The target was a bacterial cupin domain, and the binder was a small designed protein.

Target sequence: MTQPYAYVANLADQSADIPADSILSRAIHSGPVAKTILFSFAAGQELSEHTSAKTAILTFLQGEADLTLGSDSMPAQAGTWVQMEPHLPHSIRAKTPVLMLLTMIDSPQE
Starting binder sequence: MVEIIFNAKDQIVRFRVDDFSFEAPASEAKEVLEAFLERARKNNEPDFSDLLWAFLPILDHIERRQ

Predicted complex (target, then binder):
Amino acid sequence: MTQPYAYVANLADQSADIPADSILSRAIHSGPVAKTILFSFAAGQELSEHTSAKTAILTFLQGEADLTLGSDSMPAQAGTWVQMEPHLPHSIRAKTPVLMLLTMIDSPQE
Amino acid sequence: MVEIIFNAKDQIVRFRVDDFSFEAPASEAKEVLEAFLERARKNNEPDFSDLLWAFLPILDHIERRQ
Repeated sequence: MTQPYAYVANLADQSADIPADSILSRAIHSGPVAKTILFSFAAGQELSEHTSAKTAILTFLQGEADLTLGSDSMPAQAGTWVQMEPHLPHSIRAKTPVLMLLTMIDSPQE
Repeated sequence: MVEIIFNAKDQIVRFRVDDFSFEAPASEAKEVLEAFLERARKNNEPDFSDLLWAFLPILDHIERRQ
């Protein structure tokens, strides 16, 4: 049996060198309810998702980005937190190098 | 360790699972990954299909922008 918890002392230590012009994602944890992915963006890189069937939480750890959430645009920076209901169109564009955590939450009734 | 790197300038994707690593052109990334998984299954090699969720946000982004 595995431990009843997952633990990473510092997510930034999971983010080794990222090449220019690149986006990296790394699996952090997969549980029965939630999956967690760490994203590293080189400056200028963009990730967009037109819709998602899962609730998604973005947690920005380092850097600055422009967010689009539905029809709204706003800045993101270290400390920015976002929770999105399923099916909300969204995009992230890194202005500087960005470190961001994505948590995807499974809904029991979809 | 499971990761994917997308280089938007060169349009290259690199997949890494523990000690295994391979690259593909972005336009072929899903096809190459599927072929790799089928080969691993047929050869009774480590199969990481349960870890593909970590690749999907980037692969979906690439597919939508093609």

Every structure and every outcome here was computed by a structure prediction model, and no experiment has yet tested any of them.

The first design combined I4Y, K9Q and A54H. In the parent, Ile4 on the binder's first strand paired backbone to backbone with the target's Ser25. Lys9, in the loop after that strand, lay against the target's Asp21. Ala54, on the binder's second helix, touched the target's Ala27, and its backbone hydrogen-bonded to Ser25. Together the changes were predicted to weaken binding strongly, so the parent stayed as it was. Tyr4 kept the strand pairing and Gln9 stayed near Asp21, but His54 gave up both of alanine's contacts and leaned on the target's Ile37 instead. A polar ring was probably a poor match for that greasy neighbor.

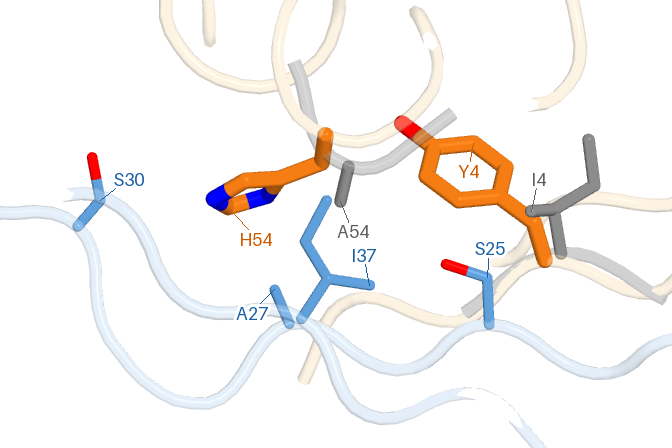
Close-up of I4Y and A54H near the target's Ser25, Ala27, Ser30 and Ile37, with old side chains gray, new ones orange and target residues blue. Here and below, any dashes link polar atoms that lie close in one sampled model; only those that persist from model to model count as bonds in the text.

Next came F6Y, I12T and E38R. Phe6, on the first strand, paired through its backbone with the target's Ile23. Ile12, on the second strand, and Glu38, on the first helix, had no steady contact with the target. This design was predicted to be neutral, and the parent was kept. Tyr6 held the same backbone pairing, while Thr12 and Arg38 still made no steady contact. With the interface essentially unchanged, a flat result was a reasonable one.

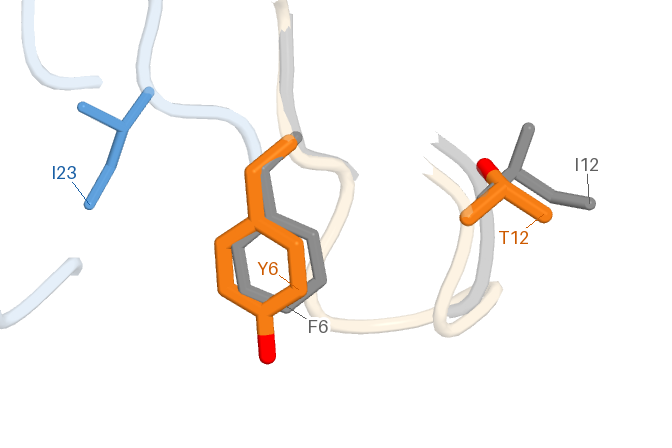
Close-up of F6Y and I12T, with the target's Ile23.

The third design joined I4Q, F6K and A54Y. Ile4 and Phe6 each supplied a strand pairing, to the target's Ser25 and Ile23, and Ala54 had its contact with Ala27 and its backbone bond to Ser25. The set was computed to be highly unfavorable, and the parent held. The model settled on no reliable arrangement for the complex, so there were no new contacts to read. Two greasy strand residues had become polar or charged and a small helix residue had become a large aromatic one, but nothing here separated their effects.

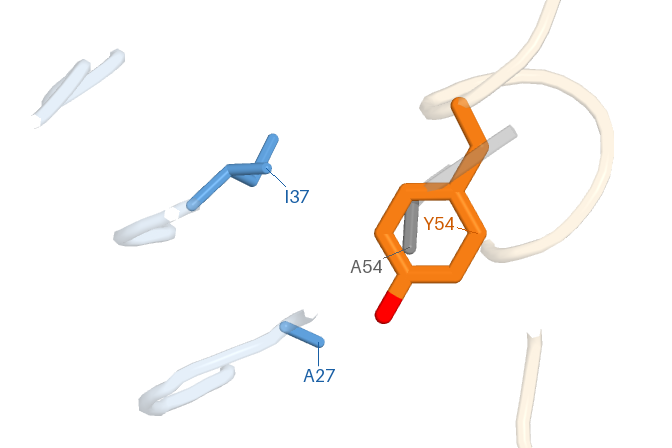
Close-up of A54Y, with the target's Ala27 and Ile37.

Then four changes arrived at once: V2P, E3A, I4L and I58E. Val2 paired with the target's Ala27 through its backbone and also touched it with its side chain. Glu3 formed a salt bridge with the target's Arg26. Ile4 had its pairing with Ser25, and Ile58, on the second helix, sat against the target's Ile23 and Phe39. This design was predicted to weaken binding by a large margin, and the parent remained. Both strand pairings survived, but Ala3 only grazed its surroundings, without the salt bridge. Glu58 gained a hydrogen bond to Ser25 and lost Ile23. The binder also shifted, and Trp53 on its second helix lost several contacts. Losing the charge pair at position 3 likely hurt, though the other changes may have hurt as well.

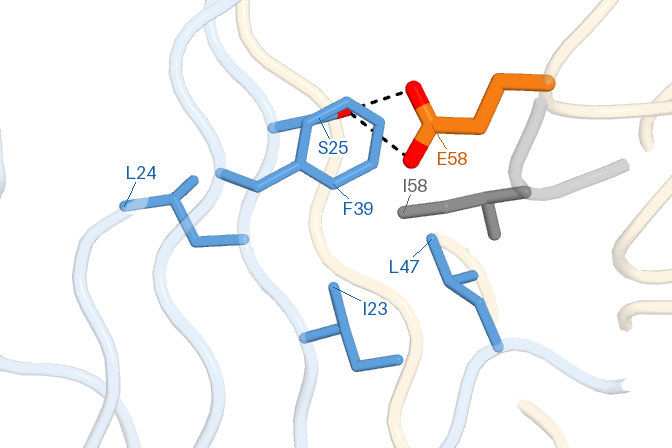
Close-up of I58E, with the target's Ile23, Leu24, Ser25, Phe39 and Leu47.

The fifth design had V2A, I5V and H61G. Val2 made its pairing and side-chain contact with the target's Ala27, and Ile5, also on the first strand, touched the target's Leu24. His61, on the second helix, hydrogen-bonded to the backbone of the target's Glu46 and Ser48 and rested on Leu47. The outcome was computed to be strongly unfavorable, so nothing was carried forward. Ala2 kept the pairing but not the side-chain contact, and Val5 still reached Leu24. Gly61 merely brushed Ser48 and Glu49. Glycine has no side chain with which to replace histidine's hydrogen bonds, which may explain part of the loss. The binder moved too, and Trp53 lost contacts.

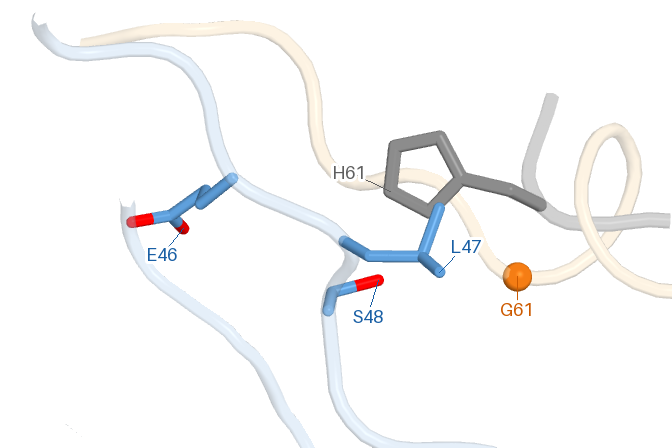
Close-up of H61G, with the target's Glu46, Leu47 and Ser48.

Consider next V2D, I4R, W53G and R64L. Val2 and Ile4 were the strand residues paired with Ala27 and Ser25. Trp53 was the broadest contact of the second helix, covering the target's Ala27, His29, Ser30, Lys35, Thr36, Ile37 and Met104. Arg64, further along that helix, lay on the target's His50. The design was predicted to be severely deleterious, and the parent was retained. No dependable pose emerged, so the new contacts could not be described. Replacing the large tryptophan with glycine removed a whole aromatic surface, a likely contributor among four changes.

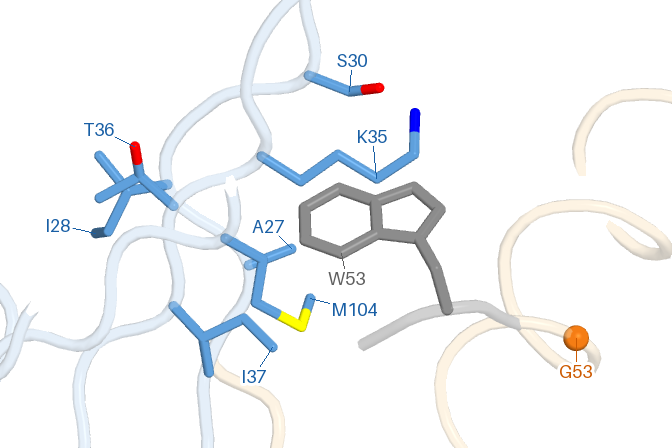
Close-up of W53G, laid onto the earlier design's pose, with the target's Ala27, Ile28, Ser30, Lys35, Thr36, Ile37 and Met104.

The following design carried M1N, F6Y and A8S. Met1, at the start of the chain, touched the target's Arg26. Phe6 had its pairing with Ile23, and Ala8, in the loop after the first strand, paired through its backbone with the target's Asp21. The prediction was neutral, and the parent did not change. Asn1 lost its steady contact and Tyr6 kept its pairing. Ser8 kept its own pairing and added side-chain hydrogen bonds to the backbone of Asp21 and to the target's Gln45. Meanwhile the binder's Arg16 came close to the target's Arg26, where like charges repel. Gains and losses may have offset each other.

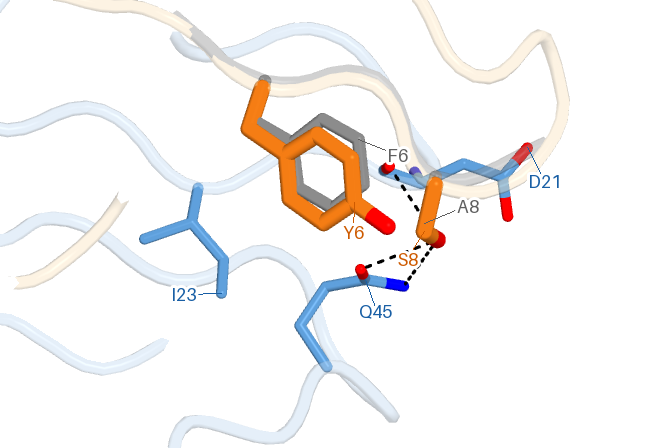
Close-up of F6Y and A8S, with the target's Asp21, Ile23 and Gln45.

Now take V2I, A54E and P57Y. Val2 and Ala54 both touched the target's Ala27, and Pro57, on the second helix, sat against the target's Ile37 and Phe39. This combination was predicted to weaken binding, and the parent stayed in place. Ile2 kept only the backbone pairing. Glu54 found a salt bridge with the target's Lys54 and touched Met104. Tyr57 left its greasy neighbors for His50 and a hydrogen bond to the backbone of Thr51. The binder shifted, and Trp53 lost Ala27, Ser30 and Lys35. The new polar contacts probably did not repay the lost hydrophobic ones.

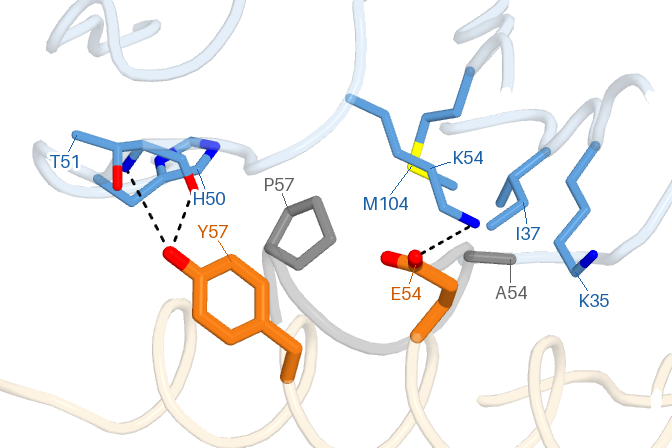
Close-up of A54E and P57Y, with the old binder laid onto the new pose and the target's Lys35, Ile37, His50, Thr51, Lys54 and Met104.

Another set of four followed: V2Y, K9N, W53R and P57E. In the parent, Val2 paired with Ala27, Lys9 lay against Asp21, Trp53 covered its wide patch around Ala27, Lys35 and Ile37, and Pro57 touched Ile37 and Phe39. The result was computed to be highly unfavorable, leaving the parent unchanged. The model offered no trustworthy pose. Arg53 would bring positive charge to a patch that includes the target's Lys35, and Glu57 would bring charge to greasy residues. Both were plausible problems, but neither was tested alone.

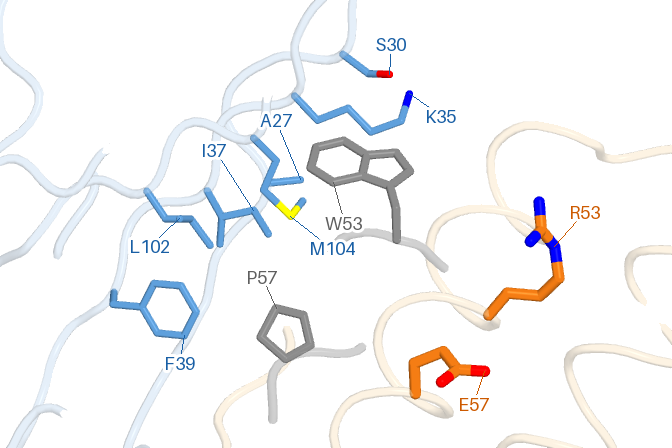
Close-up of W53R and P57E, laid onto the earlier design's pose, with the target's Ala27, Ser30, Lys35, Ile37, Phe39, Leu102 and Met104.

The next design held V2L, E3A, W53R and A54R. Val2 paired with and touched Ala27, Glu3 bridged to the target's Arg26, Trp53 covered its broad patch, and Ala54 touched Ala27. The changes were predicted to weaken binding greatly, and the parent was kept. Again, no pose could be relied on. This design removed the negative charge facing Arg26 and put two arginines on the helix near Lys35, so charge was a likely part of the trouble.

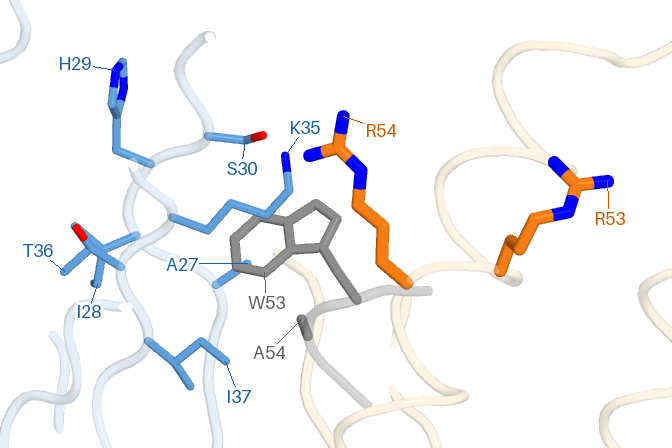
Close-up of W53R and A54R, laid onto the earlier design's pose, with the target's Ala27, Ile28, His29, Ser30, Lys35, Thr36 and Ile37.

After that came A8L, P57T and R65Q. Ala8 paired through its backbone with Asp21, Pro57 sat on Ile37 and Phe39, and Arg65, near the binder's end, hydrogen-bonded to the target's Ser48. This design was predicted to be strongly deleterious, and the parent survived. Leu8 kept the pairing and also touched Ile23 and Gln45. Gln65 touched Ser48 without the hydrogen bond, and Thr57 had no steady contact at all. The binder shifted, and both Val2 and Trp53 lost Ala27. The smaller, more polar threonine may have given up too much greasy contact, though three changes were mixed together.

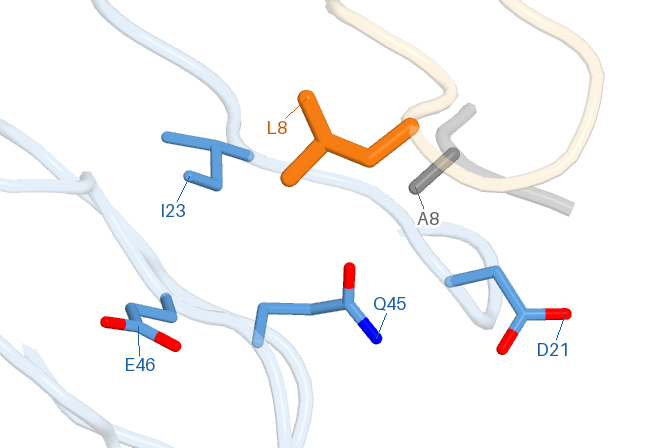
Close-up of A8L, with the target's Asp21, Ile23, Gln45 and Glu46.

Then I5L, A54V, D60I and R64Y were combined. Ile5 touched Leu24, Ala54 had its contact with Ala27 and its backbone bond to Ser25, Asp60 on the second helix had no steady contact, and Arg64 lay on His50. The design was computed to be neutral, so the parent was not replaced. Leu5 reached the target's Ile18, Pro19 and Ser22 as well as Leu24. Val54 preserved both of alanine's interactions, Ile60 met His50, and Tyr64 just skimmed Ser48. Elsewhere, Val2 lost its side contact with Ala27 and Pro57 lost Ile37, which may have balanced the gains.

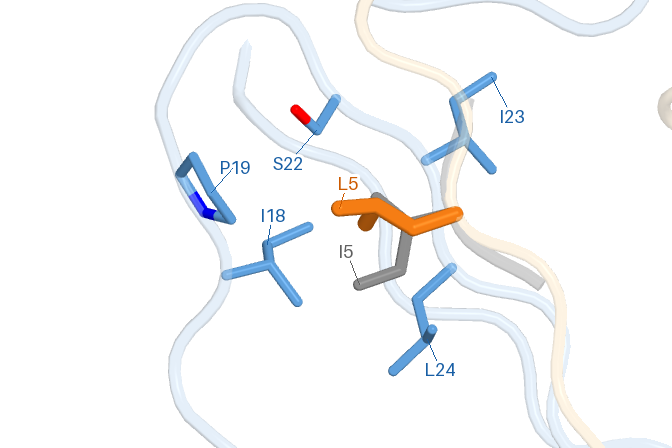
Close-up of I5L, with the target's Ile18, Pro19, Ser22, Ile23 and Leu24.

The next combination was I5L, A8S, E34R and R65N. Ile5 touched Leu24, Ala8 paired with Asp21, Glu34 on the first helix had no steady contact, and Arg65 hydrogen-bonded to Ser48. These changes were predicted to strengthen binding, and all four passed into a new parent. Leu5 again spread over Ile18, Pro19, Ser22 and Leu24. Ser8 added side-chain hydrogen bonds to the backbone of Asp21 and to Gln45. Arg34 still had no steady contact, and Asn65 only skirted Ser48. Greasy contact at 5 and polar contact at 8 both suited their neighbors, but the design did not divide the credit.

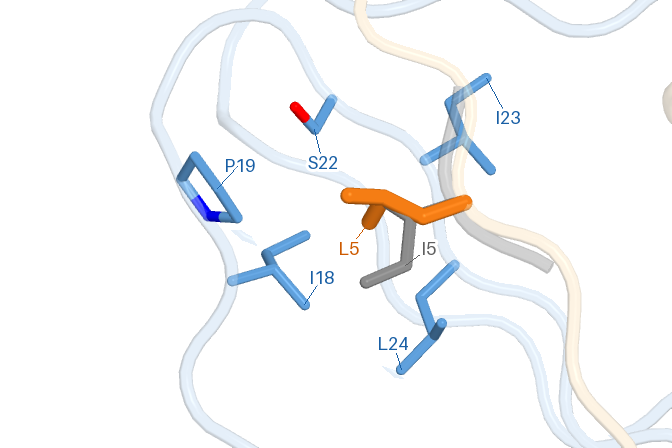
Close-up of I5L, with the target's Ile18, Pro19, Ser22, Ile23 and Leu24.

On that parent, E3P, L5F, A54V and P57G were tried. Glu3 touched Leu24 and held its salt bridge with Arg26, Leu5 had its four neighbors, Ala54 touched Ala27, and Pro57 sat on Ile37 and Phe39. The outcome was predicted to be heavily deleterious, and the parent stood. No credible pose was returned. Proline at position 3 cannot carry the negative charge that met Arg26, which probably mattered, but the separate effects remained unknown.

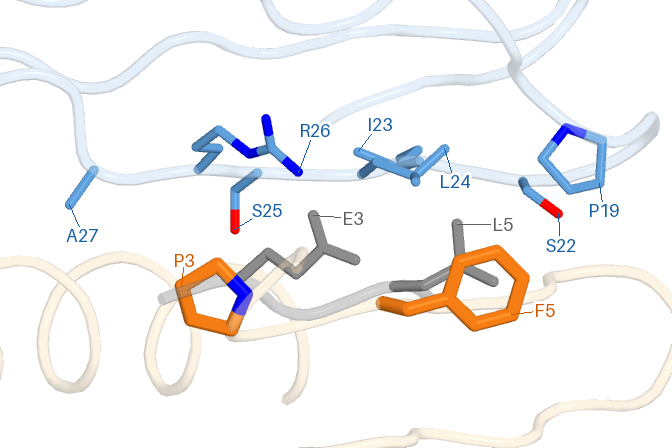
Close-up of E3P and L5F, with the target's Pro19, Ser22, Ile23, Leu24, Ser25, Arg26 and Ala27.

The next design brought E3Q, I4M, L5W and W53Y. Glu3 bridged to Arg26, Ile4 paired with Ser25, Leu5 covered Ile18, Pro19, Ser22 and Leu24, and Trp53 filled its wide patch. Binding was predicted to weaken, and the parent persisted. Gln3 kept a hydrogen bond to Arg26 but not the salt bridge, and Met4 kept the pairing. Trp5 retained only Leu24. Tyr53 held much of the patch and hydrogen-bonded to the backbone of His29 and Thr36. Those bonds did not rescue the design, perhaps because the neutral Gln3 answered Arg26 less well.

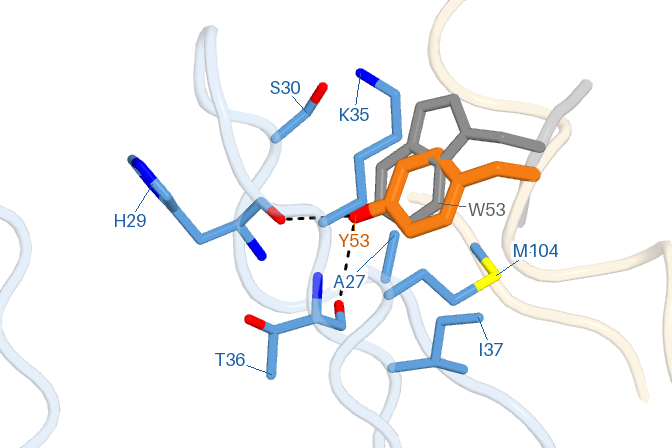
Close-up of W53Y, with the target's Ala27, His29, Ser30, Lys35, Thr36, Ile37 and Met104.

Next were L5R, A54D and H61A. Leu5 had its greasy contacts, Ala54 touched Ala27, and His61 hydrogen-bonded to the backbone of Glu46 and Ser48. The set was computed to be unfavorable, and the parent was left alone. Arg5 kept only Leu24. Asp54 formed a salt bridge with the target's Lys54, and Ala61 touched Leu47, Ser48 and His50 without hydrogen bonds. The binder shifted, costing Trp53 its contacts with Ala27, His29 and Ser30. A charged side chain at position 5 was likely a poor partner for mostly greasy neighbors.

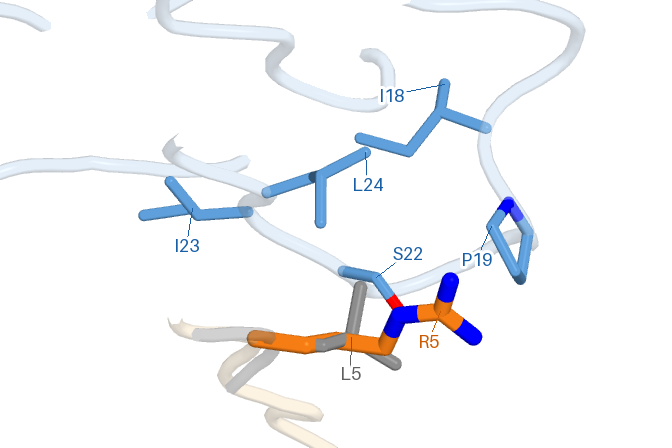
Close-up of L5R, with the target's Ile18, Pro19, Ser22, Ile23 and Leu24.

The next design combined F6Y, K9R and A54L. Phe6 paired with Ile23, Lys9 lay against Asp21, and Ala54 touched Ala27 while its backbone bonded to Ser25. This was predicted to be beneficial, and all three changes entered the parent. Tyr6 kept the pairing. Arg9 formed a salt bridge with Asp21. Leu54 touched Ser25, Arg26, Ala27 and Ile37, although the backbone bond to Ser25 was gone and Trp53 gave up His29, Thr36 and Met104. Added greasy contact at 54 and the charge pair at 9 were both plausible sources of the gain.

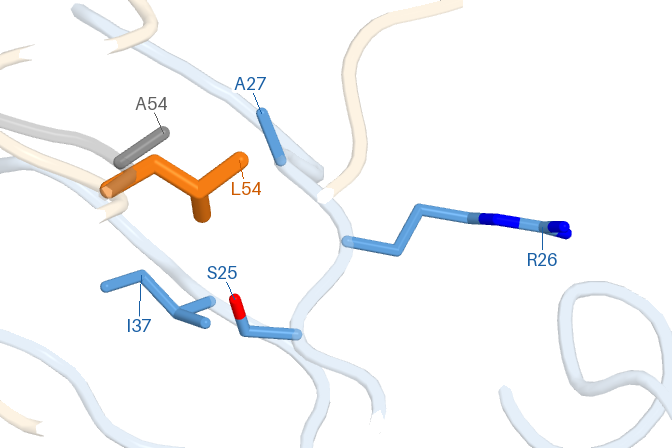
Close-up of A54L, with the target's Ser25, Arg26, Ala27 and Ile37.

That last design finished as the best of the series, and it was predicted to bind better than the starting one.

Final binder sequence: MVEILYNSRDQIVRFRVDDFSFEAPASEAKEVLRAFLERARKNNEPDFSDLLWLFLPILDHIERNQ

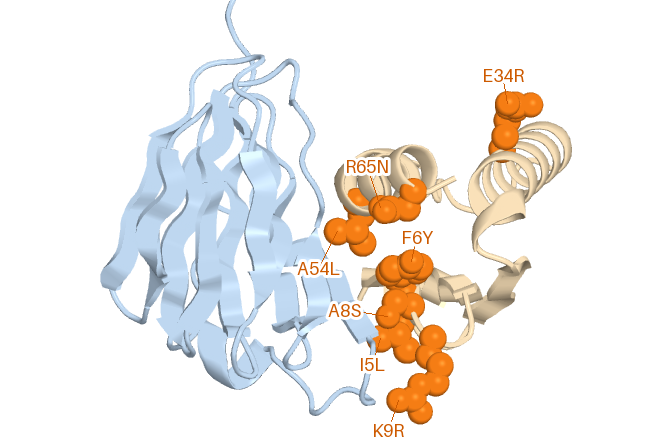
The whole final complex, with the target pale blue, the binder pale orange and the side chains that differ from the start shown as orange spheres.

So what did this target want from a binder? The predictions favored a first strand that paired with the target's edge through the backbones of positions 2, 4, 6 and 8. Every replacement tried at 2 or 4 came in a losing combination, even where the pairing survived, so Val2 and Ile4 were best left alone. The contacts did not fully explain why. Position 3 favored a negative charge facing the target's Arg26; alanine, glutamine and proline all appeared in weaker designs.

Position 5 favored leucine, which appeared in one neutral and one improved design, while valine, phenylalanine, tryptophan and arginine came only with losses. Tyrosine was tolerated at 6. Serine suited 8, where it could hydrogen-bond, and a positive charge suited 9, beside Asp21.

On the second helix, the predictions favored a broad aromatic residue at 53, with tryptophan preferred to tyrosine, arginine or glycine. Position 54 favored a modest greasy side chain: leucine came with a gain, and valine with one neutral and one poor result. Charged and aromatic residues there appeared only in losing designs. Proline was the safe choice at 57, as was histidine at 61, where it could hydrogen-bond to the target's backbone.

The things to avoid were charge against the greasy patches, extra positive charge near Lys35, and the loss of the salt bridge to Arg26. Since the changes always came in groups, these remain leanings of the predictions, to be tested one position at a time.